Scientist: This site mixes aromatic and aliphatic patches with exposed acidic side chains. How does a small protein cover the greasy parts without burying charges unpaired? The target is a GNAT family acetyltransferase from Paraprevotella: MEKEEMIRPLGISDMDTVLRIWKTSNLQAHSFVPSGYWERNVELVRKAMSEAEVWIYESDGRIVGFVGLAGDYIAGIFVEMECRSRGIGHALLDFLKKRHRFLLLHVYEKNSRAIAFYRREGFECRDRHVEEDTGEMEWTMAWMKENIPF

The starting minibinder, a 66-residue chain with an opening loop and two helices, is: MSYFAFFMSLSRIFRRLRREIDRLERKYKRMIKNGADPDEIDKIKSELELFYMNLESVEEQAKKKQ

Computed backbone of the complex, before any changes:
Amino acid sequence: MEKEEMIRPLGISDMDTVLRIWKTSNLQAHSFVPSGYWERNVELVRKAMSEAEVWIYESDGRIVGFVGLAGDYIAGIFVEMECRSRGIGHALLDFLKKRHRFLLLHVYEKNSRAIAFYRREGFECRDRHVEEDTGEMEWTMAWMKENIPF
Amino acid sequence: MSYFAFFMSLSRIFRRLRREIDRLERKYKRMIKNGADPDEIDKIKSELELFYMNLESVEEQAKKKQ
């Protein structure tokens, strides 16, 4: 399937769309966290995204996914439900892997789909801890280019 | 579909990384004191370096000219 695809920086006019994707995705993926948590944090996340490095995946002029970074830390990677299984998450990670020597993230232990995705992408589970805000167990996962220690 | 739950601010990410570093540093000190297996010590040293590099990257991203 050939479409006009591009990865580009977040623009000001994109903000409402990416916040909708962020909220919808978290409500769907993390039902074990009370839904009020996501609602309370929408404006905090808006501010965070305006300060962060955010890359948009655009398909035929529509925003269908994005990834946010703080240095080498992935703050979030999100794909629209209707575009699932079209390799968008892989494309976003592949874009990052070309620009980074390593990538680090946290993922809730109960989010088994995300953990499976990151493992397929070459991430490994490193450390496990309780996340303070939600009380849920989280994994630290990391990817290293060339699998060479420092 | 979301692969990651929450988009955190730079200051929150920094605090989280700092806490993980503090835990690993304490574990490292205990392993040295207890004479742990050199291979296990090397593994924790490698993990610490990863977190230090990430913390530095977060700090670099936060830097601005006024």
């Amino acid at each position: 399937m050939e479409k006009e695809e591009m990865i580009r920086p977040l623009g000001i006019s994109d903000m409402d769309t990416v916040l909708r994707i962020w909220k919808t995705s978290n409500l769907q993926a993390h039902s074990f966290v009370p839904s009020g948590y996501w609602e309370r944090n929408v404006e905090l996340v808006r501010k965070a995204m305006s300060e962060a490095e955010v890359w948009i995946y655009e398909s035929d002029g529509r925003i269908v996914g994005f990834v946010g970074l703080a240095g080498d830390y992935i703050a979030g990677i999100f794909v629209e439900m209707e575009c699932r299984s079209r390799g968008i998450g892989h494309a976003l990670l592949d874009f990052l892997k070309k620009r980074h020597r390593f990538l680090l993230l946290h993922v809730y232990e109960k989010n088994s789909r995300a953990i499976a995705f990151y493992r397929r992408e070459g991430f490994e589970c490193r450390d496990r801890h309780v996340e303070e805000d939600t009380g849920e167990m989280e994994w630290t996962m990391a990817w290293m280019k060339e699998n060479i220690p420092f | 579909m979301s692969y990651f739950a929450f988009f955190m601010s730079l200051s929150r990410i920094f605090r989280r990384l700092r806490r993980e570093i503090d835990r690993l540093e304490r574990k490292y000190k205990r392993m040295i004191k207890n004479g742990a297996d050199p291979d296990e010590i090397d593994k924790i040293k490698s993990e610490l370096e990863l977190f230090y590099m990430n913390l530095e990257s977060v700090e670099e991203q936060a830097k601005k000219k006024q």

Colleague: The structures and binding outcomes here all come from computer prediction, not measurement.

Scientist: Would L to V at position 17, E to P at 20 and N to H at 54 make the starting design bind better or worse?

Colleague: Neither; it is predicted about the same, though the variant's placement is uncertain. Originally, helix 1's L17 grazes target L104 and its E20 hydrogen-bonds to target H106 and T140, while helix 2's N54 lies against target Y73 and F102. The new contacts can't be read, and the start remains the current lead.

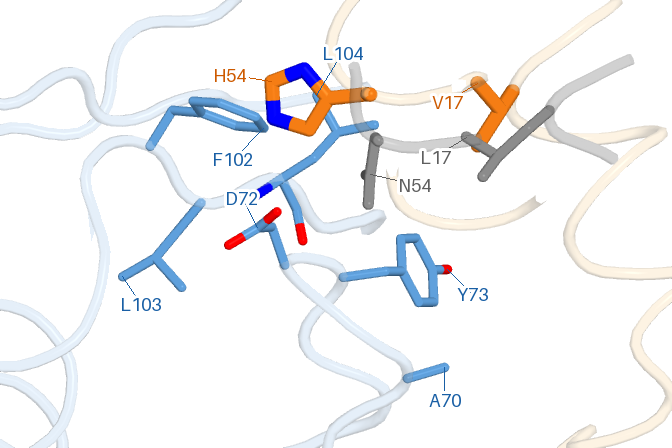
N to H at 54 and L to V at 17 near target Y73, F102 and L104, with old side chains gray, new ones orange and target residues blue. Only one of the repeated predictions is pictured each time, with dashes for its possible hydrogen bonds; a bond that most other predictions lack is treated as absent in the text.

Scientist: Do M to E at position 1, F to Y at 4 and A to V at 5 strengthen or weaken the complex?

Colleague: Neither, as modelled. In the loop, position 1 loosens from target R84 and R113, position 4 trades target A75 and H106 for I77 and Y118, and position 5 loses a backbone hydrogen bond to target N26. Perhaps the loop has several comparable arrangements.

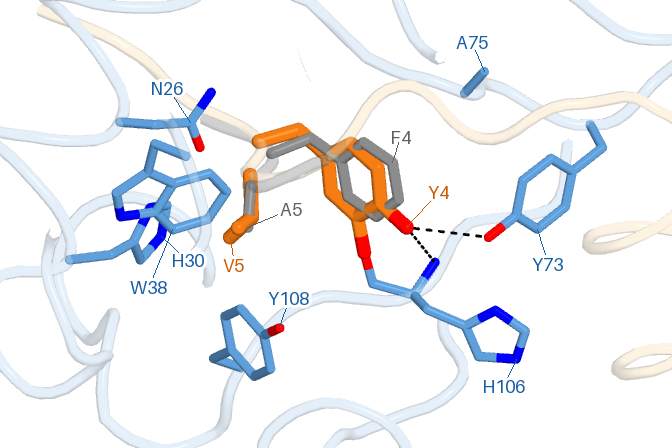
F to Y at 4 and A to V at 5, with target N26, A75 and H106.

Scientist: Does R to K at position 16 outperform the current lead?

Colleague: Yes, it is predicted to, and becomes the lead. Both of these helix 1 side chains touch target H106 and form a salt bridge with E138. Binder L17 gains target Y73, though other contacts go. The slimmer lysine may fit better, but the contacts don't settle it.

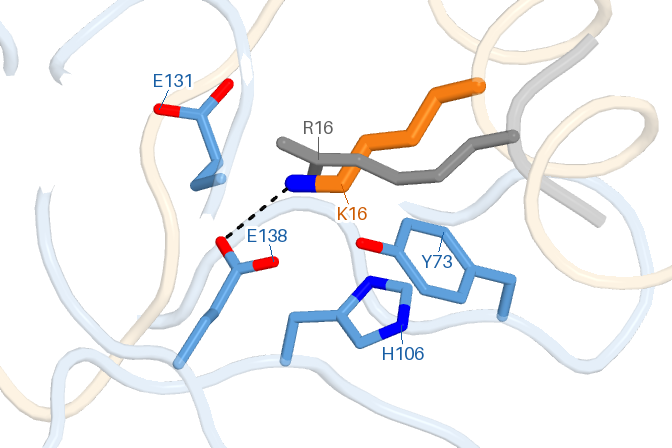
R to K at 16 beside target H106 and E138.

Scientist: Your verdict on M to L at position 53: help, hindrance or neither?

Colleague: Neither, by prediction. Both rest against target F102 from helix 2, so either hydrophobic side chain seems adequate.

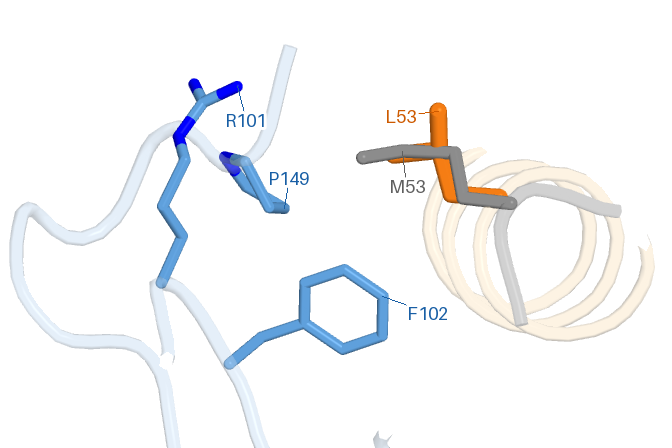
M to L at 53 beside target F102.

Scientist: Would M to Q at position 1, F to M at 4 and K to R at 16 bind better or worse?

Colleague: Worse, in the prediction. Position 1 loses its backbone hydrogen bond with target V79, and position 4 moves from target G76 to F78. R16 adds a hydrogen bond to target H129, but binder L17 leaves target Y73. That fits a preference for lysine, although the loop changes could contribute.

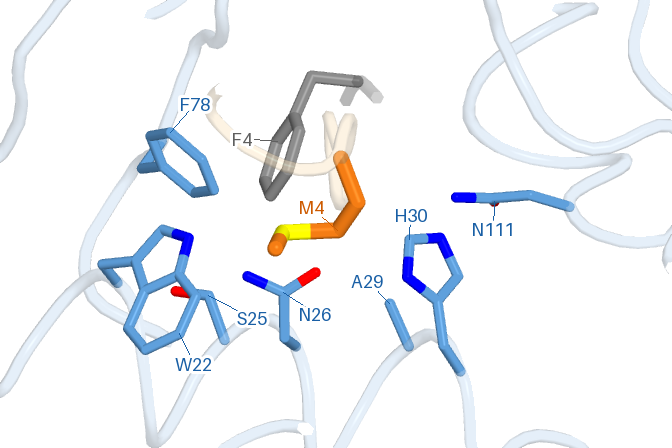
F to M at 4, with target N26, H30 and F78.

Scientist: Does R to F at position 23 strengthen or weaken the complex?

Colleague: It is predicted to weaken it. From helix 1, arginine forms a salt bridge with target D127 and hydrogen-bonds to H129. Phenylalanine can do neither and only brushes H129, which probably explains the loss.

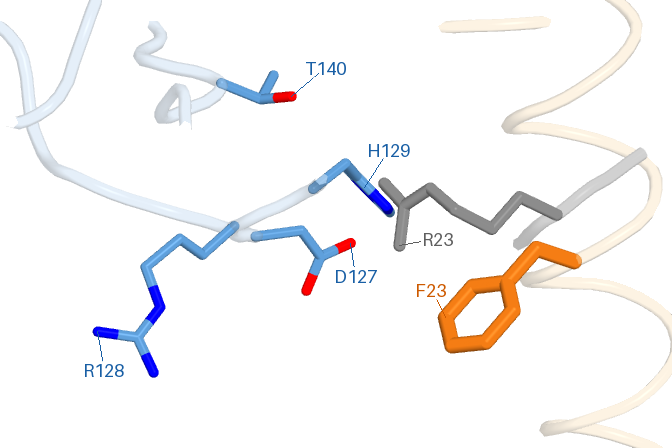
R to F at 23 near target D127 and H129.

Scientist: Do F to V at position 6, K to S at 16 and M to D at 53 outperform the lead?

Colleague: No, the variant is predicted to fall far behind, with no reliable placement. F6 only skims target W22 and A75. Serine cannot keep the salt bridge to target E138, and aspartate puts charge where methionine meets target F102. Either could hurt, but neither is isolated.

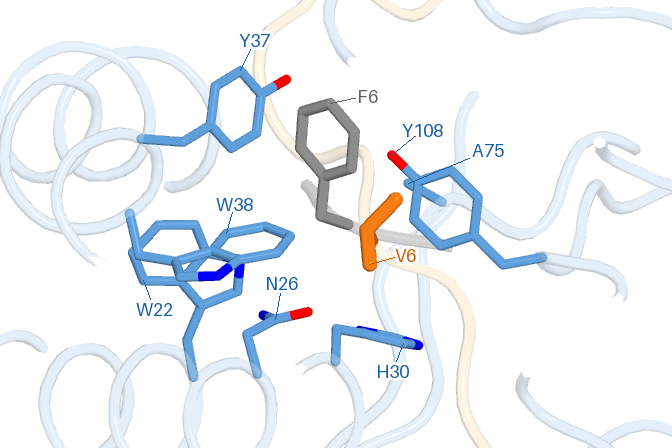
F to V at 6, with target W22 and A75.

Scientist: Is A to L at position 5 a help or a hindrance?

Colleague: Neither, as computed. Alanine lightly touches target Y73, A75 and F78, while leucine lies against target E131, an unpromising partner for a hydrocarbon.

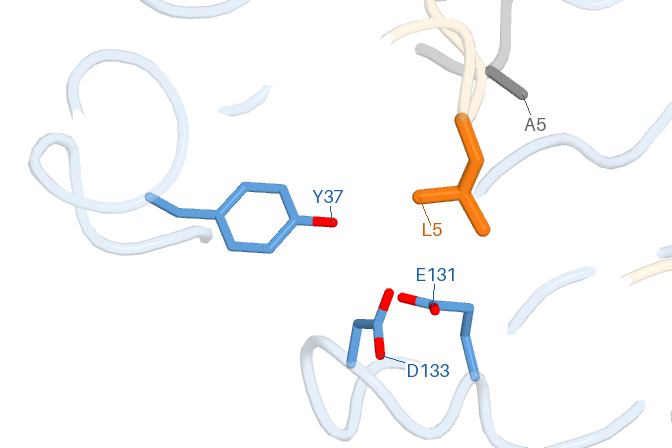
A to L at 5 near target Y37, E131 and D133, with the old binder overlaid on the new pose.

Scientist: Would R to L at position 12 and R to K at 19 bind better or worse?

Colleague: About the same, by prediction. In helix 1, position 12 gives up only faint contact with target N41 and L44, and lysine at 19 preserves the salt bridge with target E132.

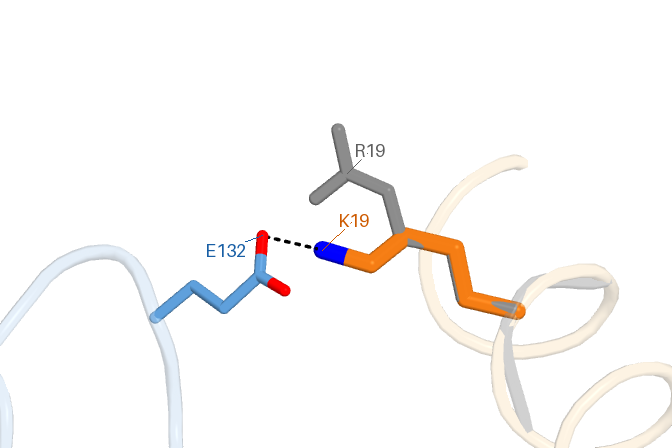
R to K at 19 beside target E132.

Scientist: Do A to E at position 5, F to E at 7 and E to K at 47 strengthen or weaken the complex?

Colleague: Neither, as modelled. E5 gains hydrogen bonds to target Y37 and Y108, and E7 exchanges target V45 for a hydrogen bond to Y73, but both loop glutamates approach the target's acidic E138. On helix 2, K47 removes a like-charge encounter with target D127 and bonds to R126's backbone. Gains and costs may cancel.

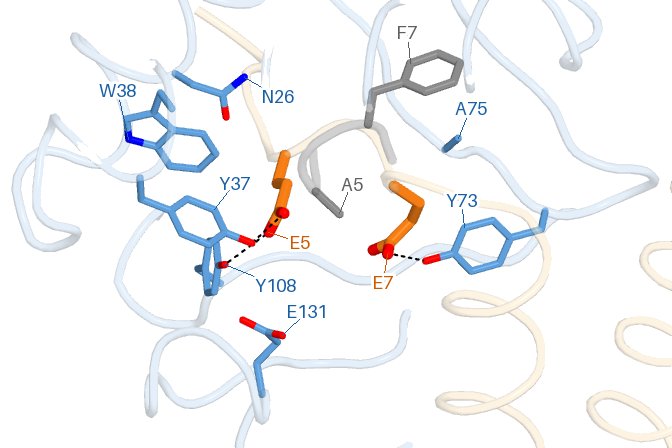
A to E at 5 and F to E at 7 among target Y37, Y73 and Y108.

Scientist: Does R to Y at position 12 outperform the lead?

Colleague: No, predicted performance is on par. Slight contact with target N41 and L44 becomes slight contact with D133, so this position seems peripheral here.

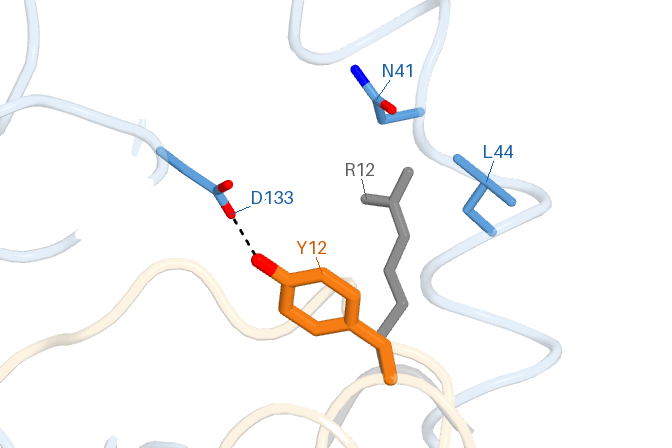
R to Y at 12, with target N41, L44 and D133.

Scientist: What is your verdict on M to L at position 1 and K to N at 43?

Colleague: No predicted help or harm. Position 1 swaps its backbone bond with target V79 for glancing contacts nearby. Neither residue at 43, in helix 2, consistently reaches the target.

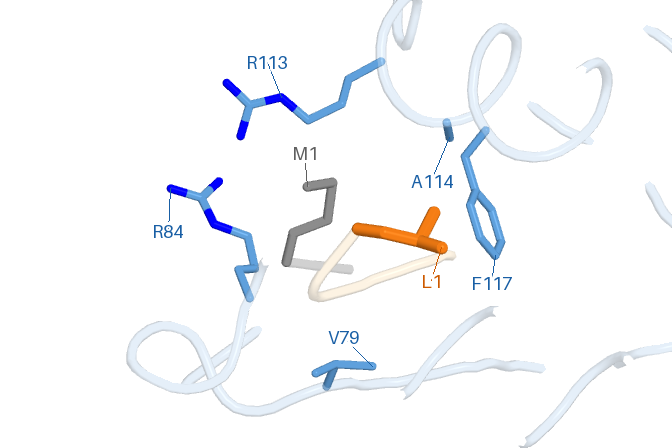
M to L at 1 near target V79, R84 and R113.

Scientist: Would L to Y at position 24 bind better or worse?

Colleague: Better, by prediction, and it becomes the lead. Leucine on helix 1 hardly reaches target D127. Tyrosine lies against it and hydrogen-bonds to both D127 and the backbone of target R126. A longer side chain with a polar tip plausibly suits this charged patch.

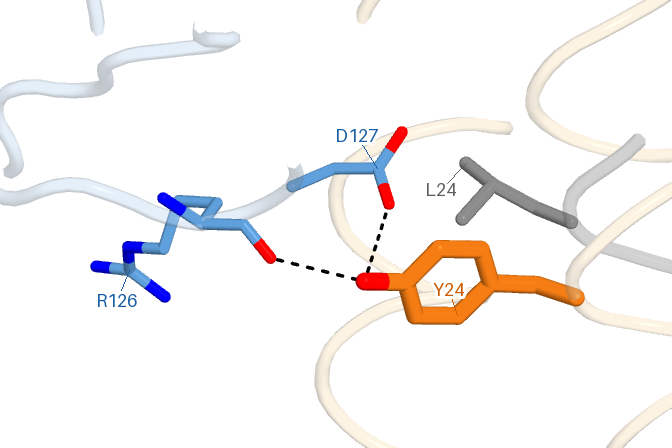
L to Y at 24 beside target R126 and D127.

Scientist: Do R to M at position 12, R to M at 23 and N to R at 54 strengthen or weaken the complex?

Colleague: They are predicted to weaken it greatly, leaving no trustworthy pose. Methionines cannot keep the lead's salt bridges from R12 to target D133 and R23 to target D127. Arginine at 54 also brings bulk and charge toward target F102 and L104. The blame can't be divided.

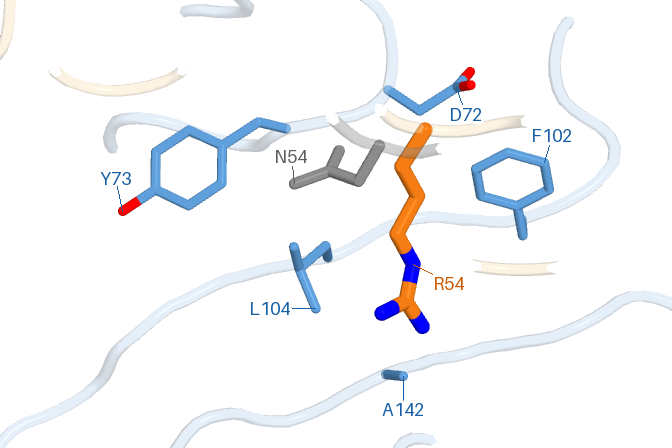
N to R at 54, with target Y73, F102 and L104.

Scientist: Do A to L at position 5, M to G at 8 and N to V at 54 outperform the lead?

Colleague: Yes, in the prediction, and all are carried forward. L5 replaces light contacts with packing against target W38 and Y108, while loop position 8 still just grazes target A48. V54 keeps target F102 and L104 and adds D72 and Y73, plausibly suiting that largely hydrophobic patch. L5 alone made no difference earlier, so it may depend on its surroundings.

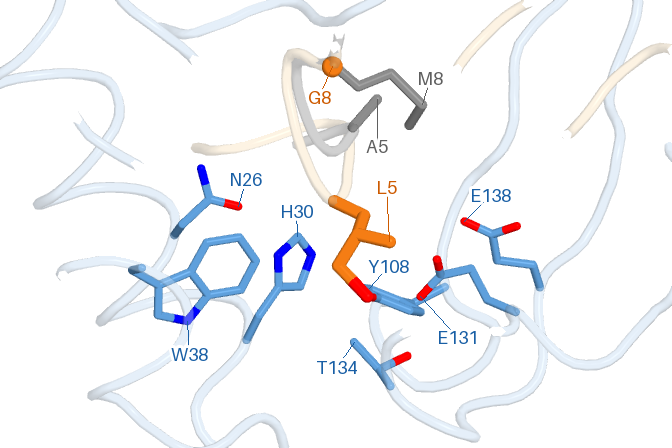
A to L at 5 and M to G at 8, with target W38 and Y108.

Scientist: Are S to W at position 2 and S to I at 9 a help or a hindrance?

Colleague: Neither, as computed. In the loop, I9 gains hydrophobic contact with target L44 and A48, but position 2 trades target S25, F78 and a backbone bond to N111 for V79, perhaps an even exchange.

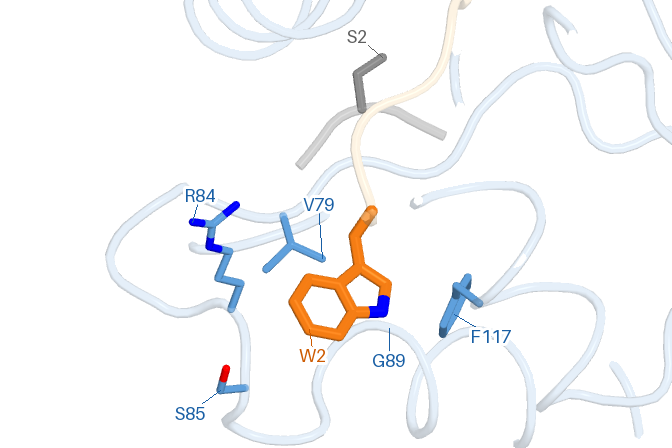
S to W at 2 near target V79 and R84, with the old binder overlaid on the new pose.

Scientist: Would F to H at position 4 and E to D at 47 bind better or worse?

Colleague: Better, as modelled, giving a new lead. Phenylalanine rests on target A75 and G76; histidine keeps A75 and adds hydrogen bonds to target Y73 and H106's backbone. D47 retains a salt bridge with target R126 and also nestles against it. Either could account for the gain.

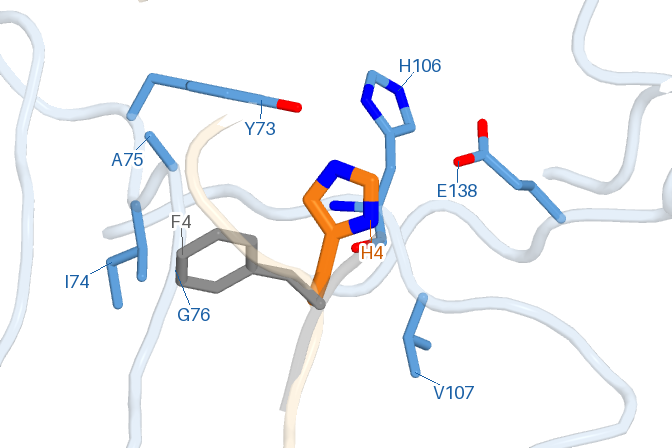
F to H at 4 among target Y73, A75 and H106.

Scientist: Do Y to K at position 3, F to G at 6 and E to L at 20 strengthen or weaken the complex?

Colleague: They are predicted to strengthen it and are kept. The loop rearranges: position 3 leaves target I77 and F117 for Y37, and G6 vacates the target pocket around A48, M49 and A52. L20 sacrifices hydrogen bonds to target H106 and T140 but still touches T140 and D127, without glutamate's like charge. That relief may help, though no change is isolated.

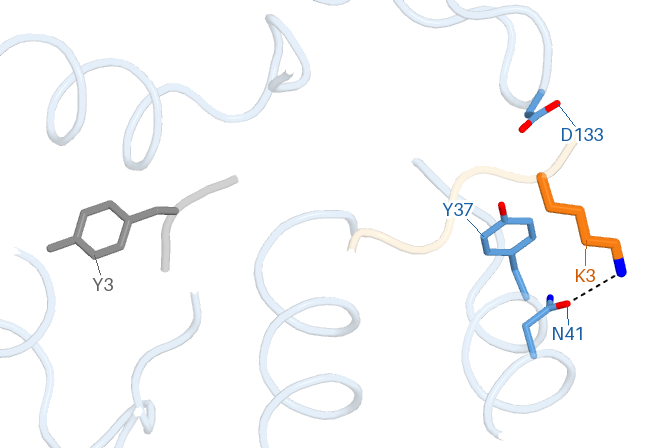
Y to K at 3, with target Y37, N41 and D133 and the old binder overlaid on the new pose.

Scientist: Which design comes out best overall?

Colleague: That one, predicted to bind far better than the start and with a confident interface: MSKHLGFGSLSRIFRKLRRLIDRYERKYKRMIKNGADPDEIDKIKSDLELFYMVLESVEEQAKKKQ

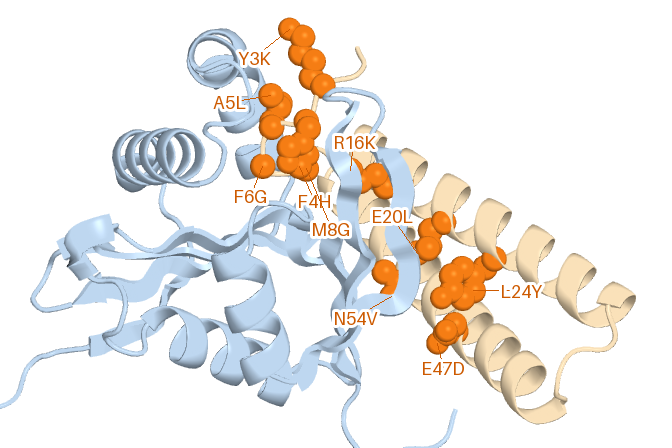
The final complex, with the target pale blue, the binder pale orange and side chains that differ from the start as orange spheres.

Scientist: So what does this target want?

Colleague: The predictions favor positive side chains along helix 1: lysine at 16 for target E138, arginine at 23 for target D127, and supporting charges at the more tolerant 12 and 19. Tyrosine at 24 reaches the backbone of target R126, whose side chain pairs with binder D47. Hydrophobic residues at binder 50, 51, 53 and 54 cover target F102 and L104, while binder I13 and L17 meet target Y73.

In the final loop, binder F7 fills the target's A48, M49 and F66 pocket, L5 meets target L44 and V45, and H4 touches target Y108. Loop contacts shift between models, so they are less certain. The predictions argue against removing the positive charge at 23 and, more tentatively, against losing it at 16 or placing charge at 53 or 54.